What is the target here? It is alanine acetyltransferase from Bacillus manliponensis, an enzyme that transfers acetyl groups; the chain shown may be one domain of it.

Target sequence: MQNNILGKDLALVTERLLLRPLKLEDVSDVFDYASNSNIATYTVWEVHETIHESEQFVKSILNQYEKTEMAAYGIELKKERKIVGTCGFITYDKHNHKAELAYALSPKYWGKGLAIEAAKAWVKYGFEELGLNRIEAGCHAGNFSSEKVMKRLGMRYEGTLRKDMFVKGKYRDTKVYAILKEDYKEEV

What does its binding site look like? It mixes greasy and acidic surface. Trp45, Phe57, Ile90 and Phe166 offer hydrophobic contact, while Glu46, Glu49, Glu53, Glu69, Glu100 and Asp164 carry negative charge. Strand edges around Tyr103 and His140 also offer backbone hydrogen bonds.

What is set against it? A 63-residue minibinder, whose second and fourth helices and C-terminal tail supply most of the contacts. Everything said here about structure and binding is computed, from predicted complexes judged at their interface, and none of it is measured.

Starting binder sequence: DKIDIFRSEENRKAIYDMFERELRKIKSEDGLKVLEKFRKAKDPEENYKLFKELSYFLMTRIL

The predicted pose of the binder on its target:
Amino acid sequence: MQNNILGKDLALVTERLLLRPLKLEDVSDVFDYASNSNIATYTVWEVHETIHESEQFVKSILNQYEKTEMAAYGIELKKERKIVGTCGFITYDKHNHKAELAYALSPKYWGKGLAIEAAKAWVKYGFEELGLNRIEAGCHAGNFSSEKVMKRLGMRYEGTLRKDMFVKGKYRDTKVYAILKEDYKEEV
Amino acid sequence: DKIDIFRSEENRKAIYDMFERELRKIKSEDGLKVLEKFRKAKDPEENYKLFKELSYFLMTRIL
Repeated sequence: MQNNILGKDLALVTERLLLRPLKLEDVSDVFDYASNSNIATYTVWEVHETIHESEQFVKSILNQYEKTEMAAYGIELKKERKIVGTCGFITYDKHNHKAELAYALSPKYWGKGLAIEAAKAWVKYGFEELGLNRIEAGCHAGNFSSEKVMKRLGMRYEGTLRKDMFVKGKYRDTKVYAILKEDYKEEV
Repeated sequence: DKIDIFRSEENRKAIYDMFERELRKIKSEDGLKVLEKFRKAKDPEENYKLFKELSYFLMTRIL
């Protein structure tokens, strides 16, 4: 299966993480984090009440891997061999050499630097292997934890889109961040 | 009440427009097919069920 430029069966490896495509056997791990009410505070989607809902998500992303150039990968915590979230490029604009980065992490694993570790791997891949010039990310204006990740990635604030999305009965503002190739330094 | 959101035509249009934009960004043809069913749905309970299906395509992002 190839949904990005990593090629068939390739993955990104970090100190603690393996970033790889989701698989059907990951449904139980996905349900574990998708059923935690804390993850859905700022999401479009509602917490999963049944494992069947998590199965539907995994099937949908497997289909996206088949039909699109980019979809987010699973975050596997190597020590536990457990999927604990997703991270990767969710849009890819080849003509303009830019992509949008997104991430979601199980609330059980917050505060350990795992989201930024995963996101840094994708930023490195985007600039060094894909030849991107620009990597974007966005978050709900009230999602300070997600904003903190973007700042720690070295992204710069570019603006707030007022009433950008209608989510769970309310219009929500989106903060936009980006990092450019010229601001990126390869880590030693 | 989560279903009450879908009783308003204005809310349904706002939800439709948001999903259309996001699903086109990720190039989800299957998501867009579900979205057409959402547009044609005849009652708020069906809209809510289809909304949940639509949301599965966007689960890789926290906002």

How should the mutant with Ala14→Val and Thr60→Leu be ranked against the parent sequence in predicted binding? Below it, so the parent stays. Binder Ala14, on helix 2, rests against target Phe166, and Val14 also reaches Tyr171. In the tail, Thr60 touches Phe57, Ala72 and Thr86; Leu60 keeps these and adds Ile61, Met70 and Ile90. Meanwhile binder Met18 loses Val44 and Ile62 loses Ile39. The added contacts do not explain the decline, and the two replacements are not separated.

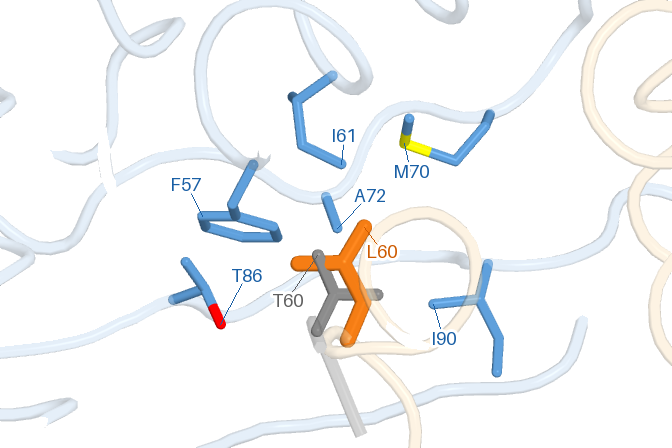
The Thr60→Leu replacement, old side chain gray and new one orange, with target residues Phe57, Ile61, Met70, Ala72, Thr86 and Ile90 in blue. In every panel, a dashed line is a polar contact in that particular model; some don't hold up in repeat predictions, and the text doesn't count them.

I hope you don't mind my asking, but do Lys27→Arg, Asp30→Thr, Tyr56→Val and Leu63→Trp together reduce how well the binder is expected to hold the target? No, the predicted hold is about the same, and the parent is kept. Three positions give something up: Arg27 loses the salt bridge to Glu69, Thr30 loses a hydrogen bond to Asn63 and a salt bridge to Lys67, and Val56 keeps Phe57 but not Glu53 or Gln56. At the C-terminus, Leu63 touches only Met165, whereas Trp63 spreads over Cys139, His140, Met165, Val167, Arg172 and Thr174. Perhaps the broad aromatic ring offsets the lost polar contacts.

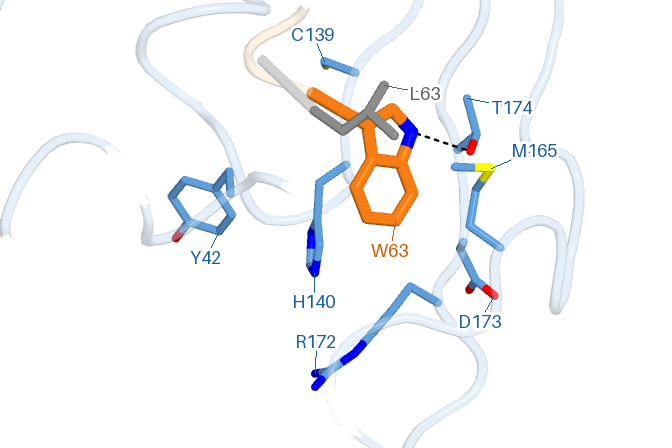
The Leu63→Trp replacement beside target residues Tyr42, Cys139, His140, Met165, Arg172, Asp173 and Thr174.

In what direction, if any, would Tyr48→Ile with Leu63→Phe move predicted binding? In no clear direction; the mutant is roughly level and is not carried forward. Binder Tyr48, on helix 4, only grazes target Glu46, and Ile48 touches nothing steadily. Phe63 adds Val44 to the old contact with Met165, and its backbone now pairs with Tyr42 instead of bonding to Asn143. Ile5 loses Lys168 and Ile62 loses Ile39, so small gains and losses may cancel.

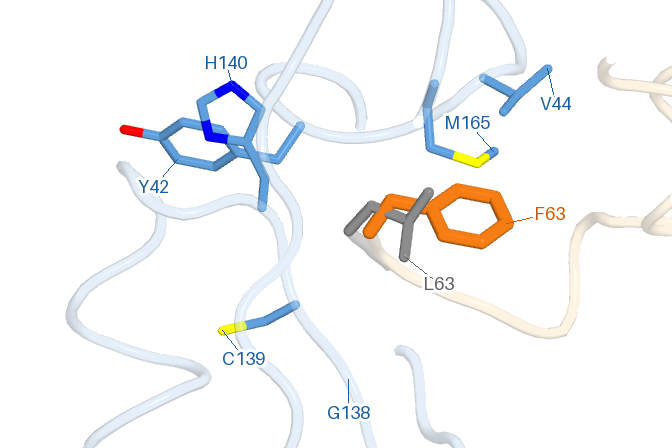
The Leu63→Phe replacement with target residues Tyr42, Val44, Gly138, Cys139, His140 and Met165.

What happens to predicted binding if we go with Phe57→Tyr and Leu63→Trp? Nothing much; it is roughly unchanged, and the parent stays. Binder Phe57, on helix 4, sits against target Ser60, with its backbone hydrogen-bonded to Gln64. Tyr57 keeps Ser60 but loses that bond. Trp63 holds the backbone bond to Asn143 and touches Tyr42, Thr43, Val44, His140 and Met165. The wider aromatic contact may be balanced by the loss at position 57.

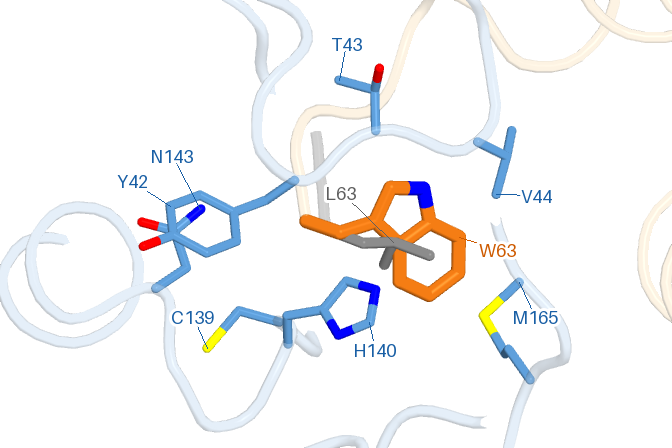
The Leu63→Trp replacement, here made alongside Phe57→Tyr, with target residues Tyr42, Thr43, Val44, Cys139, His140, Asn143 and Met165.

So if I introduce Ser28→Asn, Ser55→Gly, Tyr56→Ile and Leu63→Tyr, does predicted binding go down? No, it goes up, and all four replacements join the parent sequence. Ser28, in a loop, touches nothing steadily, while Asn28 hydrogen-bonds to target Gln64. Gly55 nearly gives up Trp45. Ile56 loses the hydrogen bond to Glu53 but still covers Glu53, Gln56 and Phe57. Tyr63 adds Val44 to Met165 and keeps the backbone bond to Asn143. Elsewhere, binder Lys52 gains a salt bridge to Glu49. The new contacts at 28 and 63 plausibly help, though no single replacement can claim the gain.

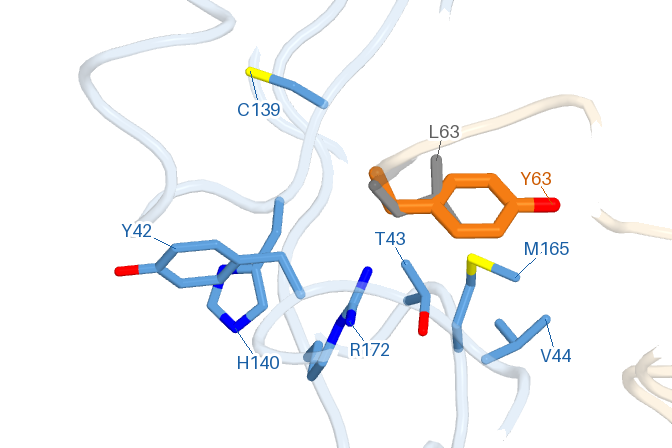
The Leu63→Tyr replacement with target residues Tyr42, Thr43, Val44, Cys139, His140, Met165 and Arg172.

Assuming the mutant with Lys25→Arg and Arg61→Thr were built, would it be expected to beat the parent sequence? Probably not; the two are predicted to be about even, so the parent stays. Lys25, on helix 2, touches Thr91 and forms a salt bridge with target Glu100; Arg25 keeps only the salt bridge. Arg61, in the tail, also pairs with Glu100, touches Ile90 and Ala102, and bonds through its backbone to Trp45. Thr61 retains only Ile90. Since Arg25 still meets Glu100, that acid keeps a positive partner, which may soften the loss.

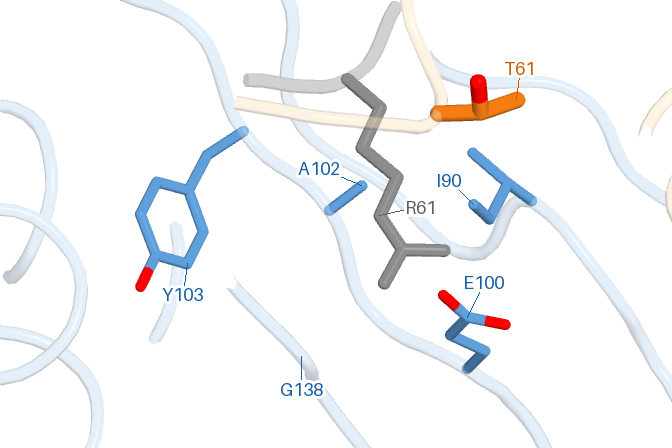
The Arg61→Thr replacement with target residues Ile90, Glu100, Ala102, Tyr103 and Gly138.

How should the mutant carrying Ile26→His and Phe51→Leu be ranked against the parent sequence? Far below it, by prediction, and it is dropped. Ile26, at the end of helix 2, touches Ile90 and its backbone bonds to Gln64. His26 touches Ile90 and Thr91, but the backbone bond is gone. On helix 4, Phe51 rests against target Glu46, and Leu51 does not. Binder Lys2 also loses its salt bridge to Glu46. A more polar ring beside greasy Ile90 may be part of the trouble, but the pair is not separated.

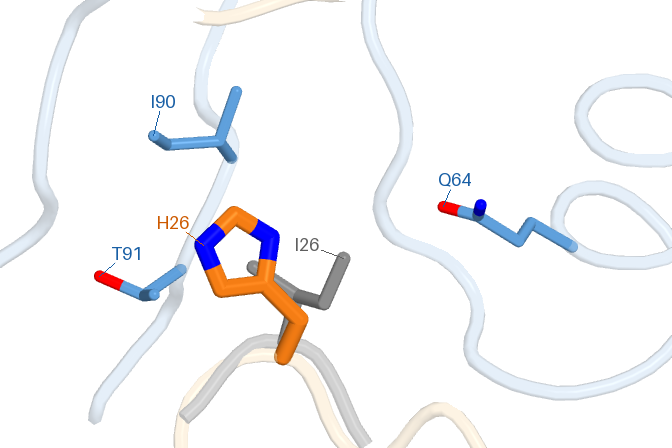
The Ile26→His replacement with target residues Gln64, Ile90 and Thr91.

I hope this isn't too much at once, but do Ile5→Thr, Asn11→Tyr, Met18→Trp and Ile62→Met reduce the predicted hold on the target? Yes, by a wide margin, and the parent stays. Ile5, on helix 1, covers Lys168 and Gly169; Thr5 touches neither. On helix 2, Tyr11 still meets Phe166, and Trp18 still meets Val44 and Met165. In the tail, Met62 keeps Ala104 and the backbone pairing with Tyr103, but swaps Thr43 for Trp110. Thr5 is smaller and more polar, which may cost contact there, yet the four replacements share the blame.

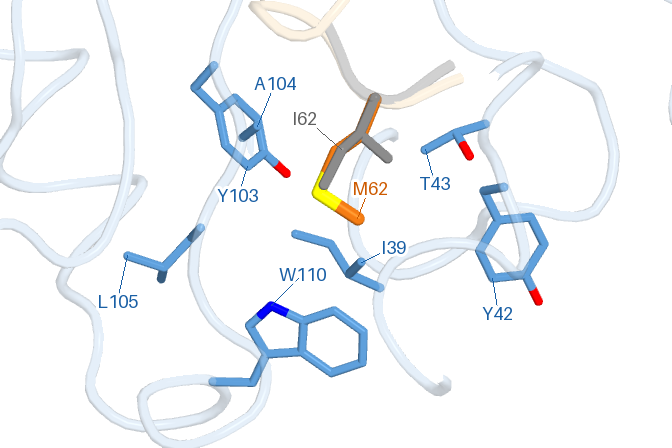
The Ile62→Met replacement with target residues Ile39, Tyr42, Thr43, Tyr103, Ala104, Leu105 and Trp110.

In what direction would Glu22→Ala and Ile56→Lys move predicted binding? Sharply downward, so neither is kept. Glu22, on helix 2, touches target Met165, and Ala22 is too short to keep a steady contact. Ile56, on helix 4, covers Glu53, Gln56 and Phe57. Lys56 gains a salt bridge to Glu53 but leaves Phe57. A charged side chain probably suits this partly greasy patch less well, even with an acid nearby.

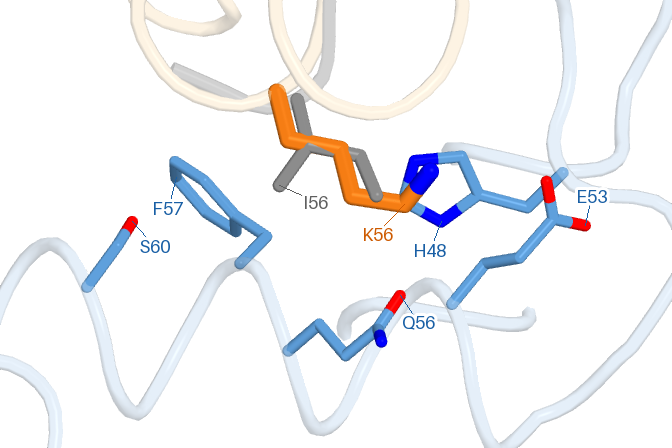
The Ile56→Lys replacement with target residues His48, Glu53, Gln56, Phe57 and Ser60.

What happens to predicted binding with Lys52→Leu and Met59→Gln? It gets weaker, and the parent sequence stands. Lys52, on helix 4, forms salt bridges with target Glu49 and Glu53; Leu52 merely touches Glu46. Gln59 keeps Met59's contacts with Trp45, His48 and Phe57 and adds a hydrogen bond to His48. The likelier cost is the lost positive charge amid acids, though the two changes come together.

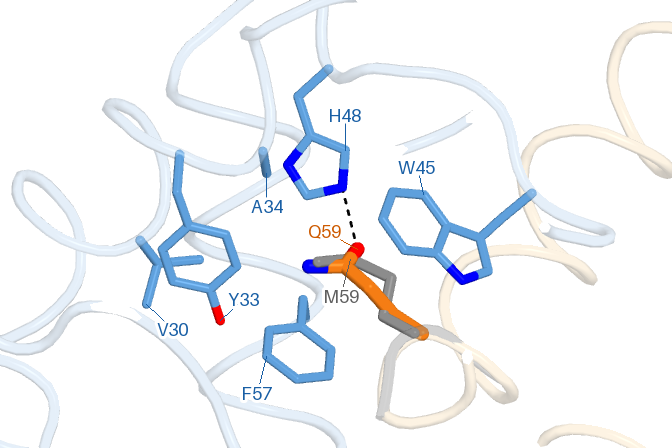
The Met59→Gln replacement with target residues Val30, Tyr33, Ala34, Trp45, His48 and Phe57.

So if I introduce Lys27→Arg and Thr60→Phe, does predicted binding drop? No, it rises, and both replacements are carried forward. Lys27, in the loop after helix 2, makes only faint contact with Gln64 and Thr68, while Arg27 rests on Thr68 and forms a salt bridge with Glu69. Thr60 touches Phe57 and Ala72; Phe60 adds Ile90 and a backbone hydrogen bond to Thr86. A large aromatic ring plausibly suits this greasy pocket, but Arg27 may contribute too.

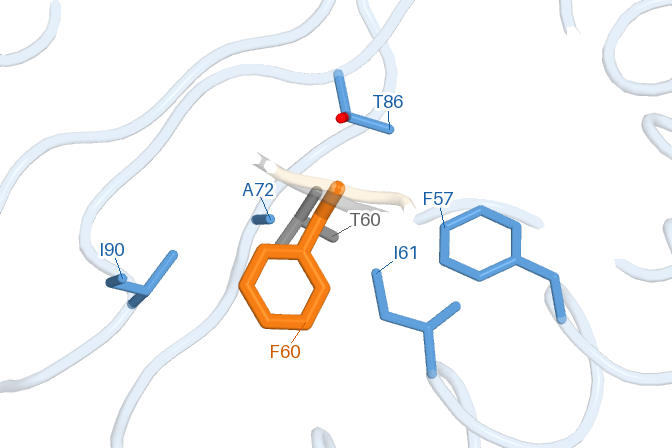
The Thr60→Phe replacement with target residues Phe57, Ile61, Ala72, Thr86 and Ile90.

Assuming the mutant with Lys2→Ala and Arg21→Val were built, would it be expected to beat the parent sequence? Probably not; they come out about even, and the parent is retained. Lys2, on helix 1, forms a salt bridge with target Glu46. Arg21, on helix 2, pairs with Asp164 and hydrogen-bonds to its backbone. Ala2 and Val21 make no steady contact at all. The contacts alone would suggest a loss, so these salt bridges may add little to the prediction.

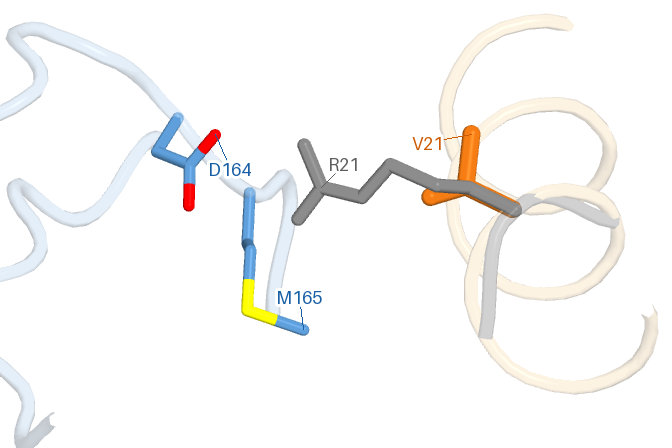
The Arg21→Val replacement with target residues Asp164 and Met165.

How should the mutant with Phe51→Ser and Met59→Ala be ranked against the parent sequence? Above it, by prediction, and both replacements are adopted. Phe51 touches target Glu46, and Ser51 touches nothing steadily. Met59 reaches Tyr33, Ala34, Trp45, His48 and Phe57, while Ala59 keeps just Trp45 and Phe57. Binder Lys52 now touches Glu46. With fewer contacts overall, the gain is not explained by the interface.

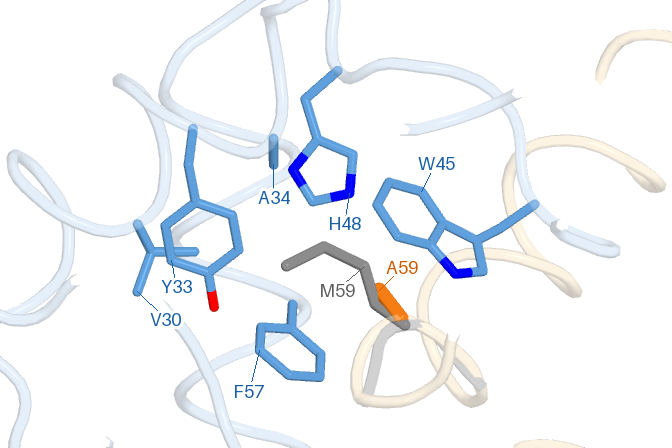
The Met59→Ala replacement with target residues Val30, Tyr33, Ala34, Trp45, His48 and Phe57.

May I ask whether Arg21→Leu and Tyr63→Asn reduce the predicted hold? Yes, it is reduced, and the parent stays. Leu21 loses both links to Asp164. Tyr63 touches Val44, His140 and Met165, with backbone pairing to Tyr42 and His140; Asn63 keeps only the pairing to His140. Losing Arg21's links is tolerated alongside Lys2→Ala, so the small polar Asn63 is the likelier weak point, though this mutant does not prove it.

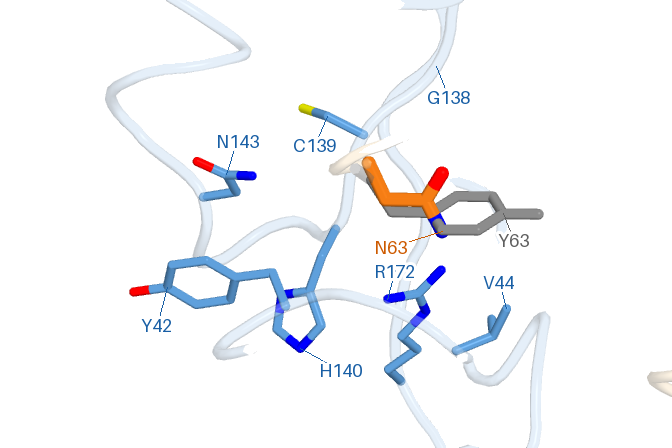
The Tyr63→Asn replacement with target residues Tyr42, Val44, Gly138, Cys139, His140, Asn143 and Arg172.

In what direction would Lys2→Tyr and Gly55→Val move predicted binding? Far downward, so both are discarded. Tyr2 still touches Glu46 but cannot form Lys2's salt bridge. Val55 rests against Trp45, which Gly55 only brushes. Elsewhere, Met18 loses Val44, Arg27 loses Thr68 and Lys52 loses Glu46. Extra bulk at either position may disturb the fit, but the contacts do not settle which one matters.

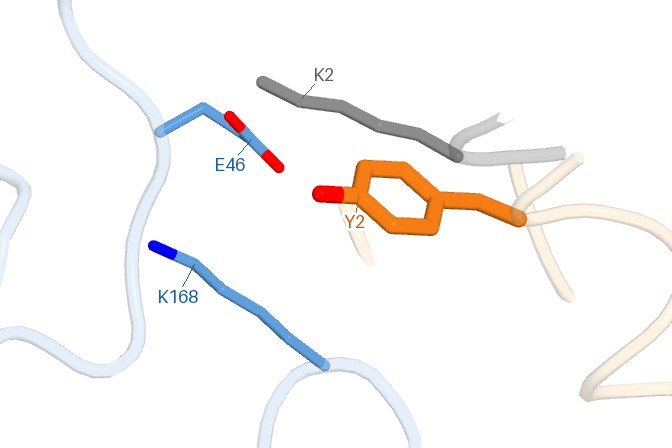
The Lys2→Tyr replacement with target residues Glu46 and Lys168.

What happens to predicted binding with Ile5→Leu and Arg21→Met? Very little; it is roughly unchanged, and the parent is kept. Leu5 holds Lys168 and Gly169 and also touches Phe166, as expected of a similar greasy side chain. Met21 loses the salt bridge and hydrogen bond to Asp164, leaving a faint contact.

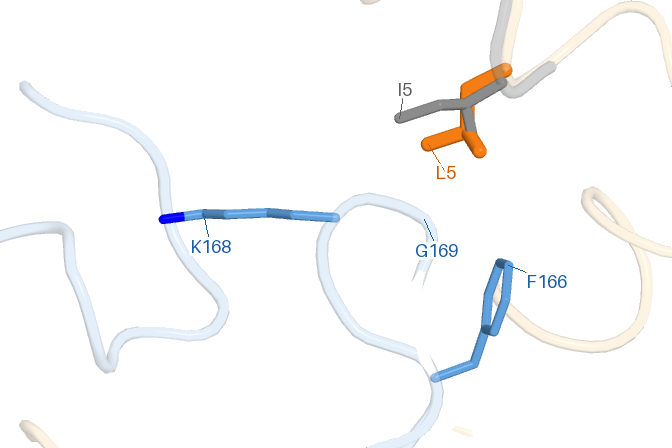
The Ile5→Leu replacement with target residues Phe166, Lys168 and Gly169.

So if I introduce Arg21→Lys, Ile26→Val, Glu45→Lys and Glu53→Gln, all in the binder, does predicted binding go down? No, it holds about steady, and none is adopted. Lys21 keeps the salt bridge to Asp164 but not the hydrogen bond. Val26 keeps the backbone bond to Gln64 and touches Ile90. Binder positions 45 and 53 have no steady target contact before or after. These mostly conservative contact changes fit a level result.

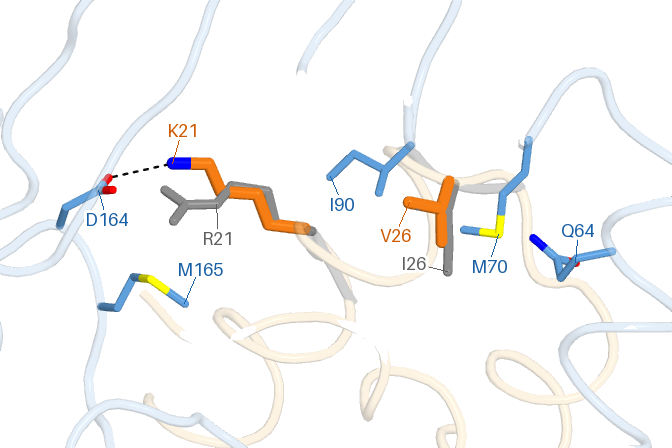
The Ile26→Val and Arg21→Lys replacements with target residues Gln64, Met70, Ile90, Asp164 and Met165.

Which sequence ends as the overall best? The parent that already carries Ser28→Asn, Ser55→Gly, Tyr56→Ile, Leu63→Tyr, Lys27→Arg, Thr60→Phe, Phe51→Ser and Met59→Ala. It is predicted to bind far better than the starting binder.

Final binder sequence: DKIDIFRSEENRKAIYDMFERELRKIRNEDGLKVLEKFRKAKDPEENYKLSKELGIFLAFRIY

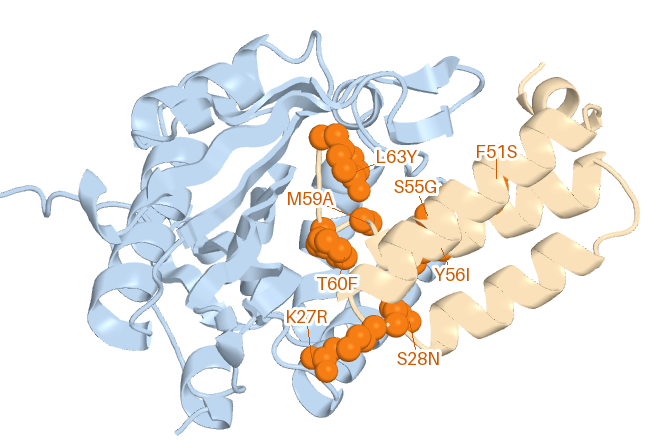
The whole final complex, target pale blue and binder pale orange, with the side chains that differ from the start shown as orange spheres.

What, then, does this target want from a binder? The predictions favor a greasy, partly aromatic tail. Position 63 suits Tyr; Trp and Phe appear only in level mutants, and Asn in a weaker one. Position 60 suits Phe, against Phe57, Ala72 and Ile90, while Leu there comes in a weaker pair. Ile62 lines Thr43 and Ala104 and is best left alone.

On the helices, the predictions favor Ile at 56 and argue against Lys. Position 5 accepts Ile or Leu, and position 26 Ile or Val; Thr at 5 and His at 26 both sit in much weaker mutants. Positive charge fits the acidic patches: Lys52 faces Glu49 and Glu53, Arg27 meets Glu69, and Lys25 and Arg61 share Glu100.

What is best avoided? Leu at 52 and bulk at 55 or 2 look risky, though each is tested only in company. Not every contact matters equally, either: several replacements of Arg21 leave the prediction level, and small residues at 51 and 59 accompany a gain.